# A minibinder for the acidic cleft of ribonuclease H

Ribonuclease H from Gammaproteobacteria posed a problem of mixed chemistry. The site placed a cluster of carboxylates close to basic side chains and to exposed methionine and tryptophan. Covering such a surface displaces water, which is favorable over nonpolar groups but costly wherever a charge is left without a partner.

The target sequence: MSTLTPRLIFTDGAAPNNQNGCKHGGLGVVVLNDQEEVLETYKARVEPVEGKETTTNVRCEMLAVIKALELAESEDIIHTDNDMIAKGYNEWLKGWKLKGWKNANKKPVANQDLWQRIDKLKQEKPKVVVKWVRGHSGIYGNELADNLATEAAA

The starting minibinder, 65 residues long: SMRETVRAIERRVEEILREPPEYFDDGAREFVERLLNNVREAESPRQLRKEAIHLGSPIMAVLGL

Computed backbone of the complex, before any changes:
């Protein structure tokens, strides 16, 4: 049995009532080996940041990816069903850093606080992969992570 | 229906992008189209809802809202 095979880590967030303001969200993370056996699970409730009454779906999903990065070992593959998170991780971080964390409108990048945490973890773990998967499409790890996030948000 | 929801989302995106901000470049437009395509390819109401949420967030950020 090879110990060099990357693990498969799945992440998801849940933000009940997101369109009307999510007061309590959730995040879920599942670590699978290369045979899709569950090695570890994690779930946590997501509270709004200090001074805010609500959180958002995107923040819950980003916090799940942050937790996955914290758990990740070299060459692990992290999956998110949020295409913007995968795109930001793989393509946009470098530009944001060079431009002082300003978007094209010259305003702070949305969720800059979480992107800065992701950037620090990426620098610490350069061989970890983050990729997109379509949510709710029958992918086992994604469904497990979704269930954990939903449970944590209840 | 899912078809009606997808077309409503398409119309909303088209309205927003009819007169985009000056800073809205080709890269941003390409990414919005990718997210819209993710909406079009949804095969269930749960997939559609997830993709619609994801599309809404980046459009708001790009438009500076």
């Amino acid at each position: 049995m090879s110990t060099l095979t990357p693990r498969l880590i799945f992440t998801d967030g849940a933000a009940p009532n997101n369109q009307n303001g999510c007061k309590h969200g959730g995040l879920g993370v599942v670590v699978l080996n290369d045979q899709e056996e569950v090695l570890e699970t994690y779930k946590a409730r997501v509270e709004p940041v200090e001074g805010k009454e609500t959180t958002t779906n995107v923040r819950c999903e980003m916090l799940a990816v942050i937790k996955a990065l914290e758990l990740a070992e070299s060459e692990d593959i992290i999956h998110t069903d949020n295409d913007m998170i995968a795109k930001g991780y793989n393509e946009w971080l470098k530009g944001w850093k060079l431009k002082g964390w300003k978007n094209a409108n010259k305003k702070p990048v949305a969720n800059q606080d979480l992107w800065q945490r992701i950037d620090k973890l990426k620098q610490e773990k350069p061989k970890v992969v983050v990729k997109w998967v379509r949510g709710h499409s029958g992918i086992y790890g994604n469904e497990l992570a979704d269930n954990l996030a939903t449970e944590a948000a209840a | 229906s899912m078809r009606e929801t997808v077309r409503a989302i398409e119309r909303r995106v088209e309205e927003i992008l009819r007169e985009p901000p000056e800073y809205f470049d080709d890269g941003a437009r390409e990414f919005v189209e990718r997210l819209l395509n993710n909406v079009r390819e949804a095969e269930s109401p749960r997939q559609l809802r997830k993709e619609a949420i994801h599309l809404g967030s980046p459009i708001m950020a790009v438009l500076g809202l």

All structures and binding effects described here were computed, and none is an experimental finding.

In the starting model, binder helix 3 lay along the cleft, with its K50 and H54 facing the target's carboxylates. Binder helix 2 ran alongside, presenting F31, R34, N38 and E41, while Y23 reached the target from the preceding loop.

## The rim and the nonpolar patch

The Y23->F, N38->H variant was predicted to bind the target far worse than the starting design. Binder Y23 had rested against target A104 and N105. Binder N38 had hydrogen-bonded to target D83, touched W132 and made a backbone hydrogen bond with R134. The variant could not be placed reliably on the target, so the contacts offered no explanation, and neither mutation could be blamed individually. The starting design remained the running best.

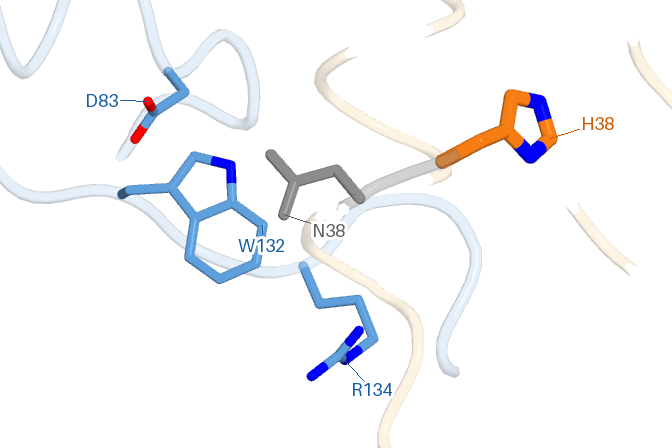
Binder N38->H beside target D83, W132 and R134, with the old side chain in gray, the new one in orange and target residues in blue. The close-ups each come from a single predicted structure, whose polar contacts are dashed; the text counts only contacts that most of the models share.

The effect of P58->Y on predicted binding was strongly positive. In binder helix 3, the proline had touched only target M84, whereas tyrosine reached both M84 and W92. The larger ring probably buried more of this nonpolar patch, and removing a proline may also have steadied the helix. This variant became the running best.

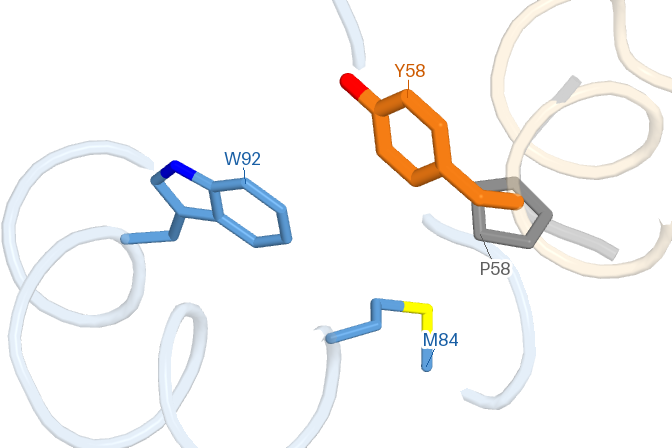
Binder P58->Y with target M84 and W92.

The Y23->F variant, modelled in complex with the target, was seemingly no different as a binder from the running best. There, tyrosine had hydrogen-bonded to target N105 as well as lying against A104 and N105. Phenylalanine lost the bond but kept the packing, suggesting that the hydroxyl added little. Y23 was retained.

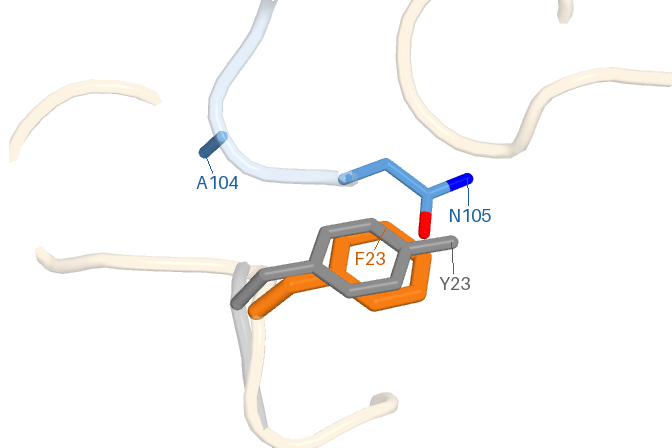
Binder Y23->F with target A104 and N105.

When G56->A was applied, binding was expected to weaken. Neither residue at this position in binder helix 3 made a lasting contact with the target, so the interface did not explain the loss. Alanine usually suits a helix, but its methyl group may have crowded the binder's own fold. Glycine stayed.

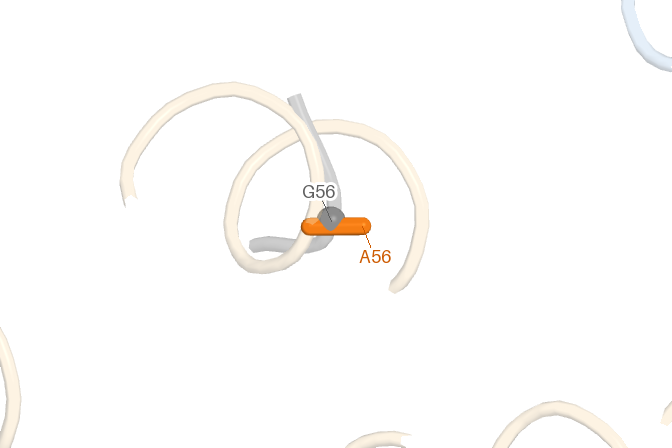
Binder G56->A, with no target residue near enough to draw.

The Y23->F, E43->R variant was predicted to bind about as well as the running best. Phenylalanine again lay against target A104 and N105 without the hydrogen bond. Binder loop position 43 had no persistent target partner before or after, which probably explains why reversing its charge was tolerated. Neither mutation was kept.

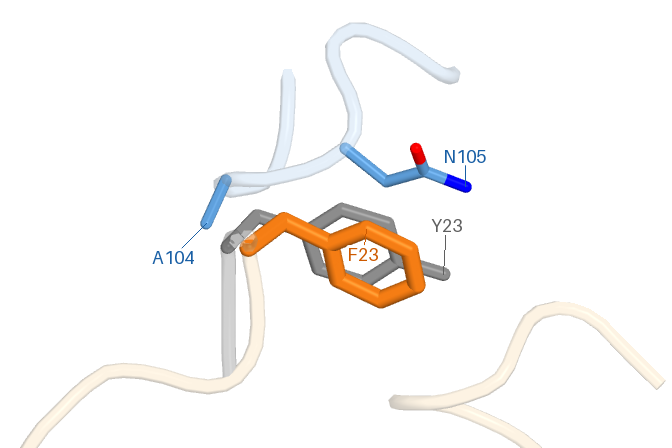
The binder's Y23->F mutation beside target A104 and N105.

## The acidic cleft and its flanks

The computed effect of F31->L with I53->W on binding was strongly negative. In binder helix 2, F31 had fitted against target D83, M84, K87 and W92, and leucine no longer reached D83. In helix 3, tryptophan touched target N57 just as isoleucine had, adding bulk without a new partner. Binder Q47 also lost its packing against target R134. Either mutation could have disturbed the fit, and both were discarded.

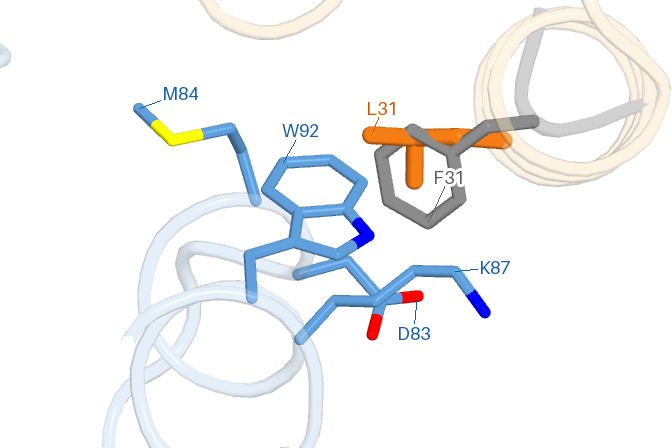
Binder F31->L among target D83, M84, K87 and W92.

Modelled with the target, the R34->Y, K50->I variant appeared a far weaker binder and was dropped. Binder R34 had packed against target D83 and formed a salt bridge with it. Binder K50 had bridged target D12, E61 and D81 while lying against D81 and H136. No dependable bound arrangement emerged for the variant. Removing both positive charges plausibly left these acids uncompensated, though the share of each mutation was unknown.

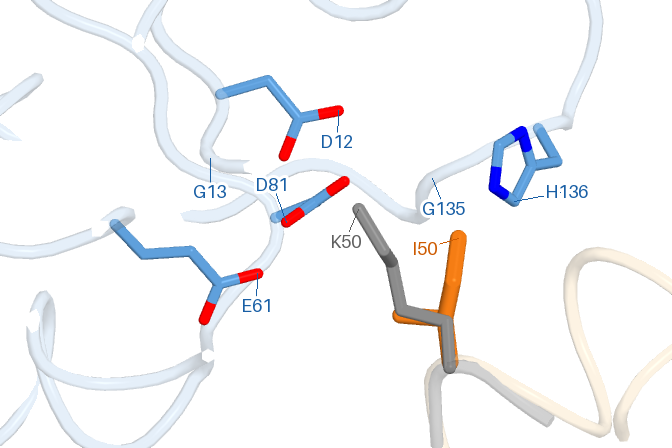
Binder K50->I, laid onto the earlier design's pose, with target D12, G13, E61, D81, G135 and H136.

With M60->K applied, binding was expected to persist essentially unchanged. Neither methionine nor lysine at this position in binder helix 3 engaged the target consistently, so a positive charge without a partner seemed to offer little. The running best kept M60.

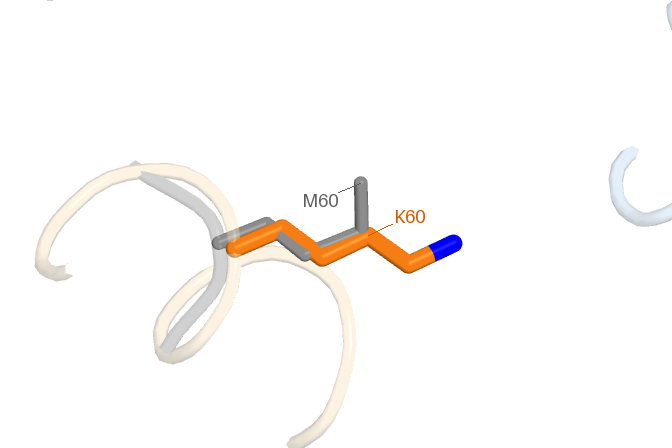
Binder M60->K, with no target residue close enough to be shown.

The K50->Y, G64->Q variant was predicted to bind far worse, and its position on the target was uncertain. Binder G64, in the terminal loop, had only grazed target N105, whereas binder K50 had paired with target D12, E61 and D81. A bulky, neutral tyrosine cannot replace those salt bridges, making it the likelier cause, although it was not tested alone. Both mutations were rejected.

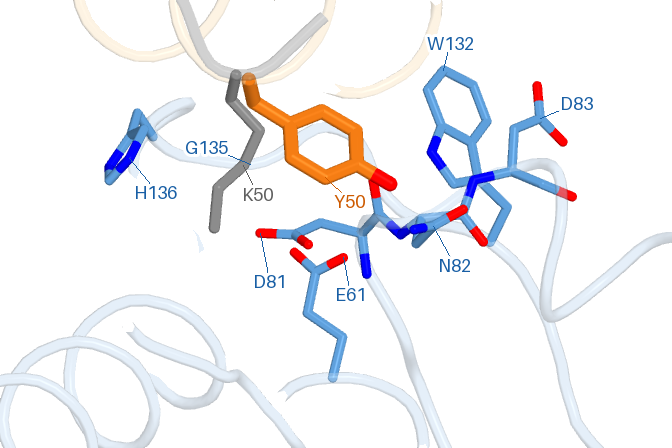
Binder K50->Y, superimposed on the earlier design's pose, with target E61, D81, N82, D83, W132, G135 and H136.

The effect of R34->P on modelled binding was strongly negative. The arginine's salt bridge and packing with target D83 vanished, proline found no regular partner, and binder F31 lost contact with target M84. Proline lacks both the charge and a backbone amide hydrogen, so it may have distorted helix 2 as well as breaking the ion pair. R34 stayed.

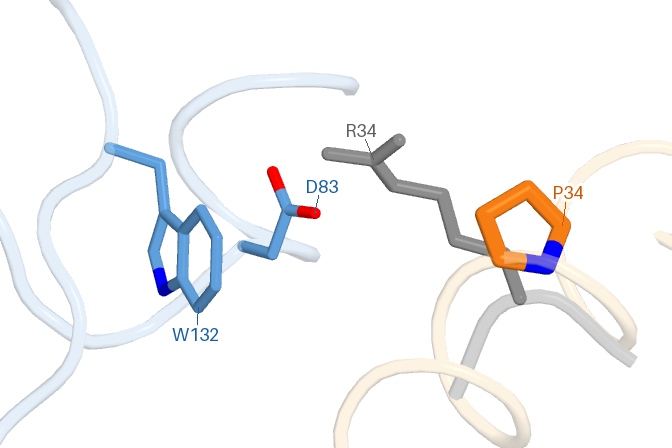
Binder R34->P with target D83 and W132.

The F31->W, R34->K variant looked a far weaker binder in the modelled complex and was set aside. Tryptophan kept the phenylalanine's contacts with target D83, K87 and W92 but lost M84. Lysine preserved the salt bridge to target D83 without the arginine's packing. The larger indole may have fitted the patch poorly, but this variant alone could not separate the mutations.

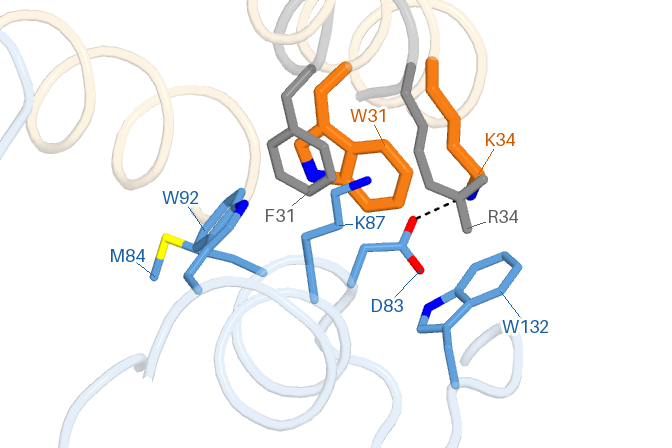
Binder F31->W and R34->K with target D83, M84, K87, W92 and W132.

When G64->A was applied, predicted binding stayed about the same. The binder's terminal loop exchanged a glancing contact with target N105 for packing against K107. Such a small contact at the rim probably buried too little surface to matter, and the mutation was not adopted.

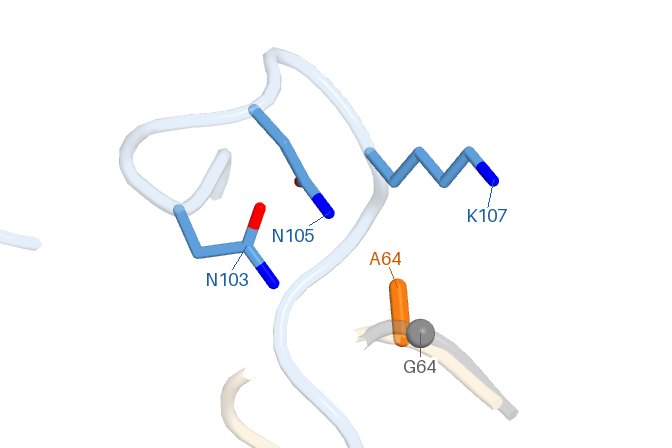
Binder G64->A near target N103, N105 and K107.

The R34->K variant was predicted to bind about as well as the running best, which kept its arginine. Lysine gave up the packing against target D83 but held the salt bridge, suggesting that charge mattered more here than shape. This also pointed to F31->W, alone or in combination with the lysine, as the source of the earlier pair's loss.

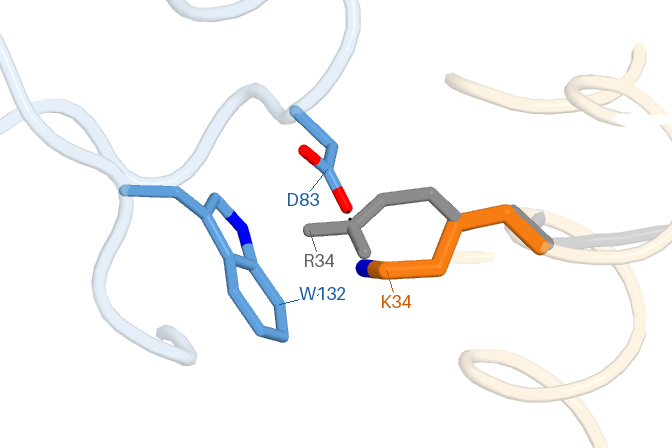
Binder R34->K with target D83 and W132.

The computed effect of Y58->F on binding was neutral, and tyrosine stayed. Both rings lay against target M84 and W92. The earlier gain over proline therefore seemed not to depend on the hydroxyl, as would be expected against a largely nonpolar surface.

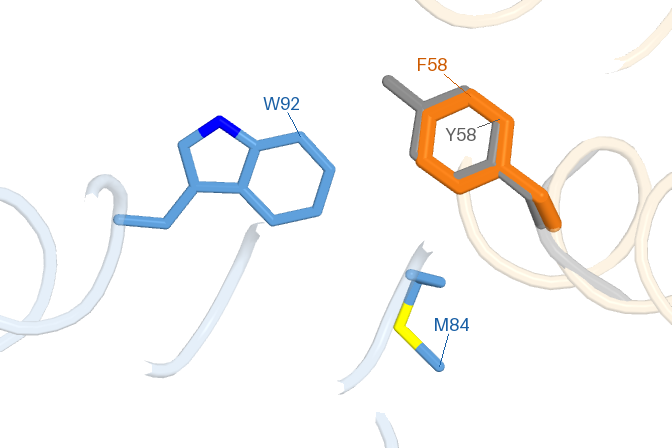
Binder Y58->F with target M84 and W92.

In the modelling, the E41->Y, K50->N variant seemed a far weaker binder, with no convincing placement on the target. It removed the charges behind binder E41's salt bridge to target R134 and binder K50's bridges to target D12, E61 and D81. Neither mutation was kept. Every variant lacking K50 had fared very badly, consistent with a need for a cation in the cleft, although each carried a second mutation.

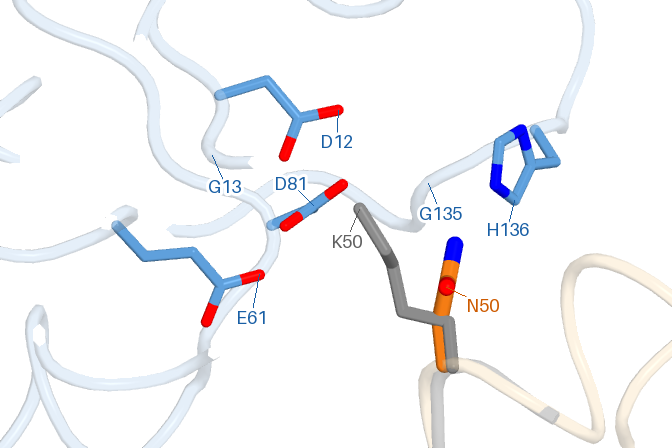
Binder K50->N, overlaid on the earlier design's pose, with target D12, G13, E61, D81, G135 and H136.

## The surface around target D83

When F31->L and N38->R were applied together, binding was expected to weaken sharply. Leucine touched only target W92, losing the phenylalanine's contacts with D83, M84 and K87. Arginine replaced the asparagine's hydrogen bond to target D83 with a salt bridge and kept the W132 packing and the backbone bond with R134, but it brought its positive charge close to that of R134. Lost packing, repulsion or both may have outweighed the new ion pair. The running best was unchanged.

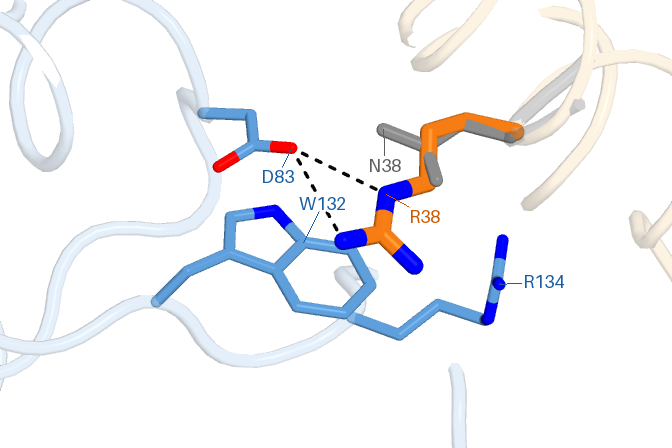
Binder N38->R with target D83, W132 and R134.

The F31->E variant was predicted to bind far worse and was discarded. Glutamate touched target K87 and formed a salt bridge with it, but left M84 and W92 and sat near the like charge of D83. Binder R34 also lost its packing on target D83 and came close to the positive K87. An exposed ion pair was apparently a poor substitute for a well-fitted phenyl ring.

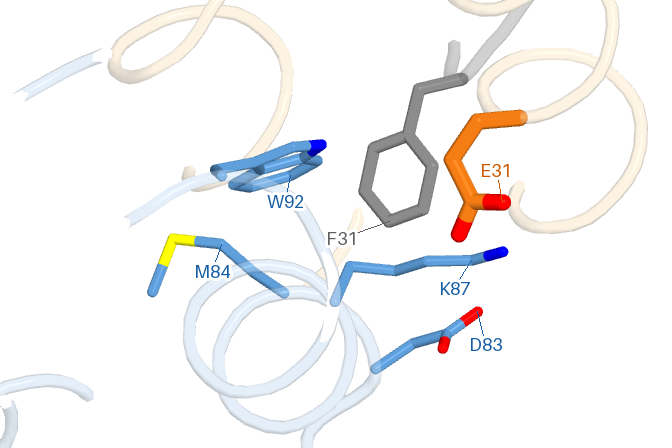
Binder F31->E among target D83, M84, K87 and W92.

The effect of P20->Y with N38->H on predicted binding was positive, and this variant became the running best. Histidine preserved the asparagine's interactions with target D83, W132 and R134 and added packing against D83. Binder loop position 20 made no sustained target contact with either side chain. Elsewhere, binder Y23 and R34 lost their packing against target A104 and D83, respectively. The imidazole may have filled its site better, or Y20 may have altered the loop, but neither was tested alone. N38->H had also appeared in the poorly performing first variant, so its value may depend on the surrounding sequence.

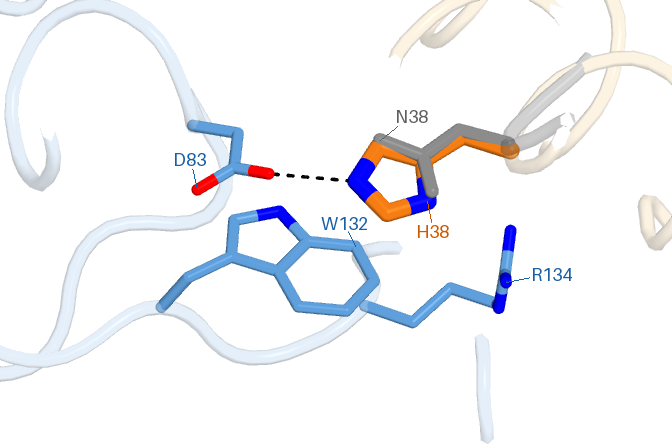
Binder N38->H with target D83, W132 and R134.

## The whole interface

That last variant was the overall best. It carried P20->Y, N38->H and P58->Y and was predicted to bind far better than the starting design.

Its sequence: SMRETVRAIERRVEEILREYPEYFDDGAREFVERLLNHVREAESPRQLRKEAIHLGSYIMAVLGL

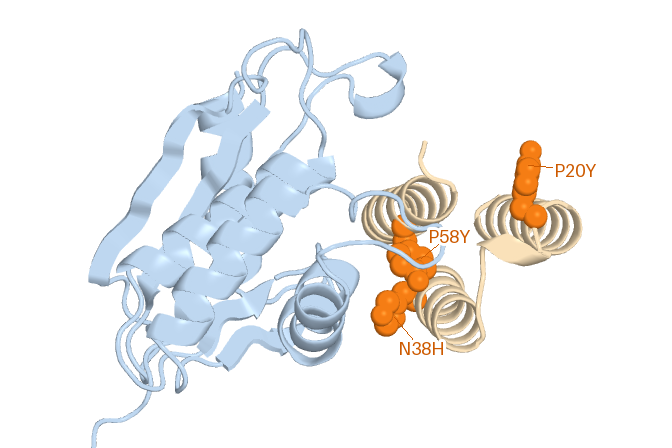
The whole final complex, with the target in pale blue, the binder in pale orange and side chains that differ from the start as orange spheres.

The predictions favored a binder with a lysine at position 50 reaching target D12, E61 and D81, and an arginine or lysine at 34 pairing with target D83. Over target M84 and W92, they favored phenylalanine at binder position 31 and tyrosine or phenylalanine at 58, the site of the only large gain. Binder position 38 suited a compact hydrogen-bonding residue, either asparagine or, alongside Y20 and Y58, histidine.

Other contacts supported the modelled interface without being tested individually. Binder E41 and E51 paired with target R134, binder R46 paired with target D146, and binder Q47, I53 and H54 met target H136, N57 and E61, respectively.

The predictions argued against removing the charge at binder position 50, putting proline at 34 or adding even a methyl group at 56. They also disfavored every variant that replaced binder F31, including those that gained a salt bridge at the price of lost packing and a nearby like charge.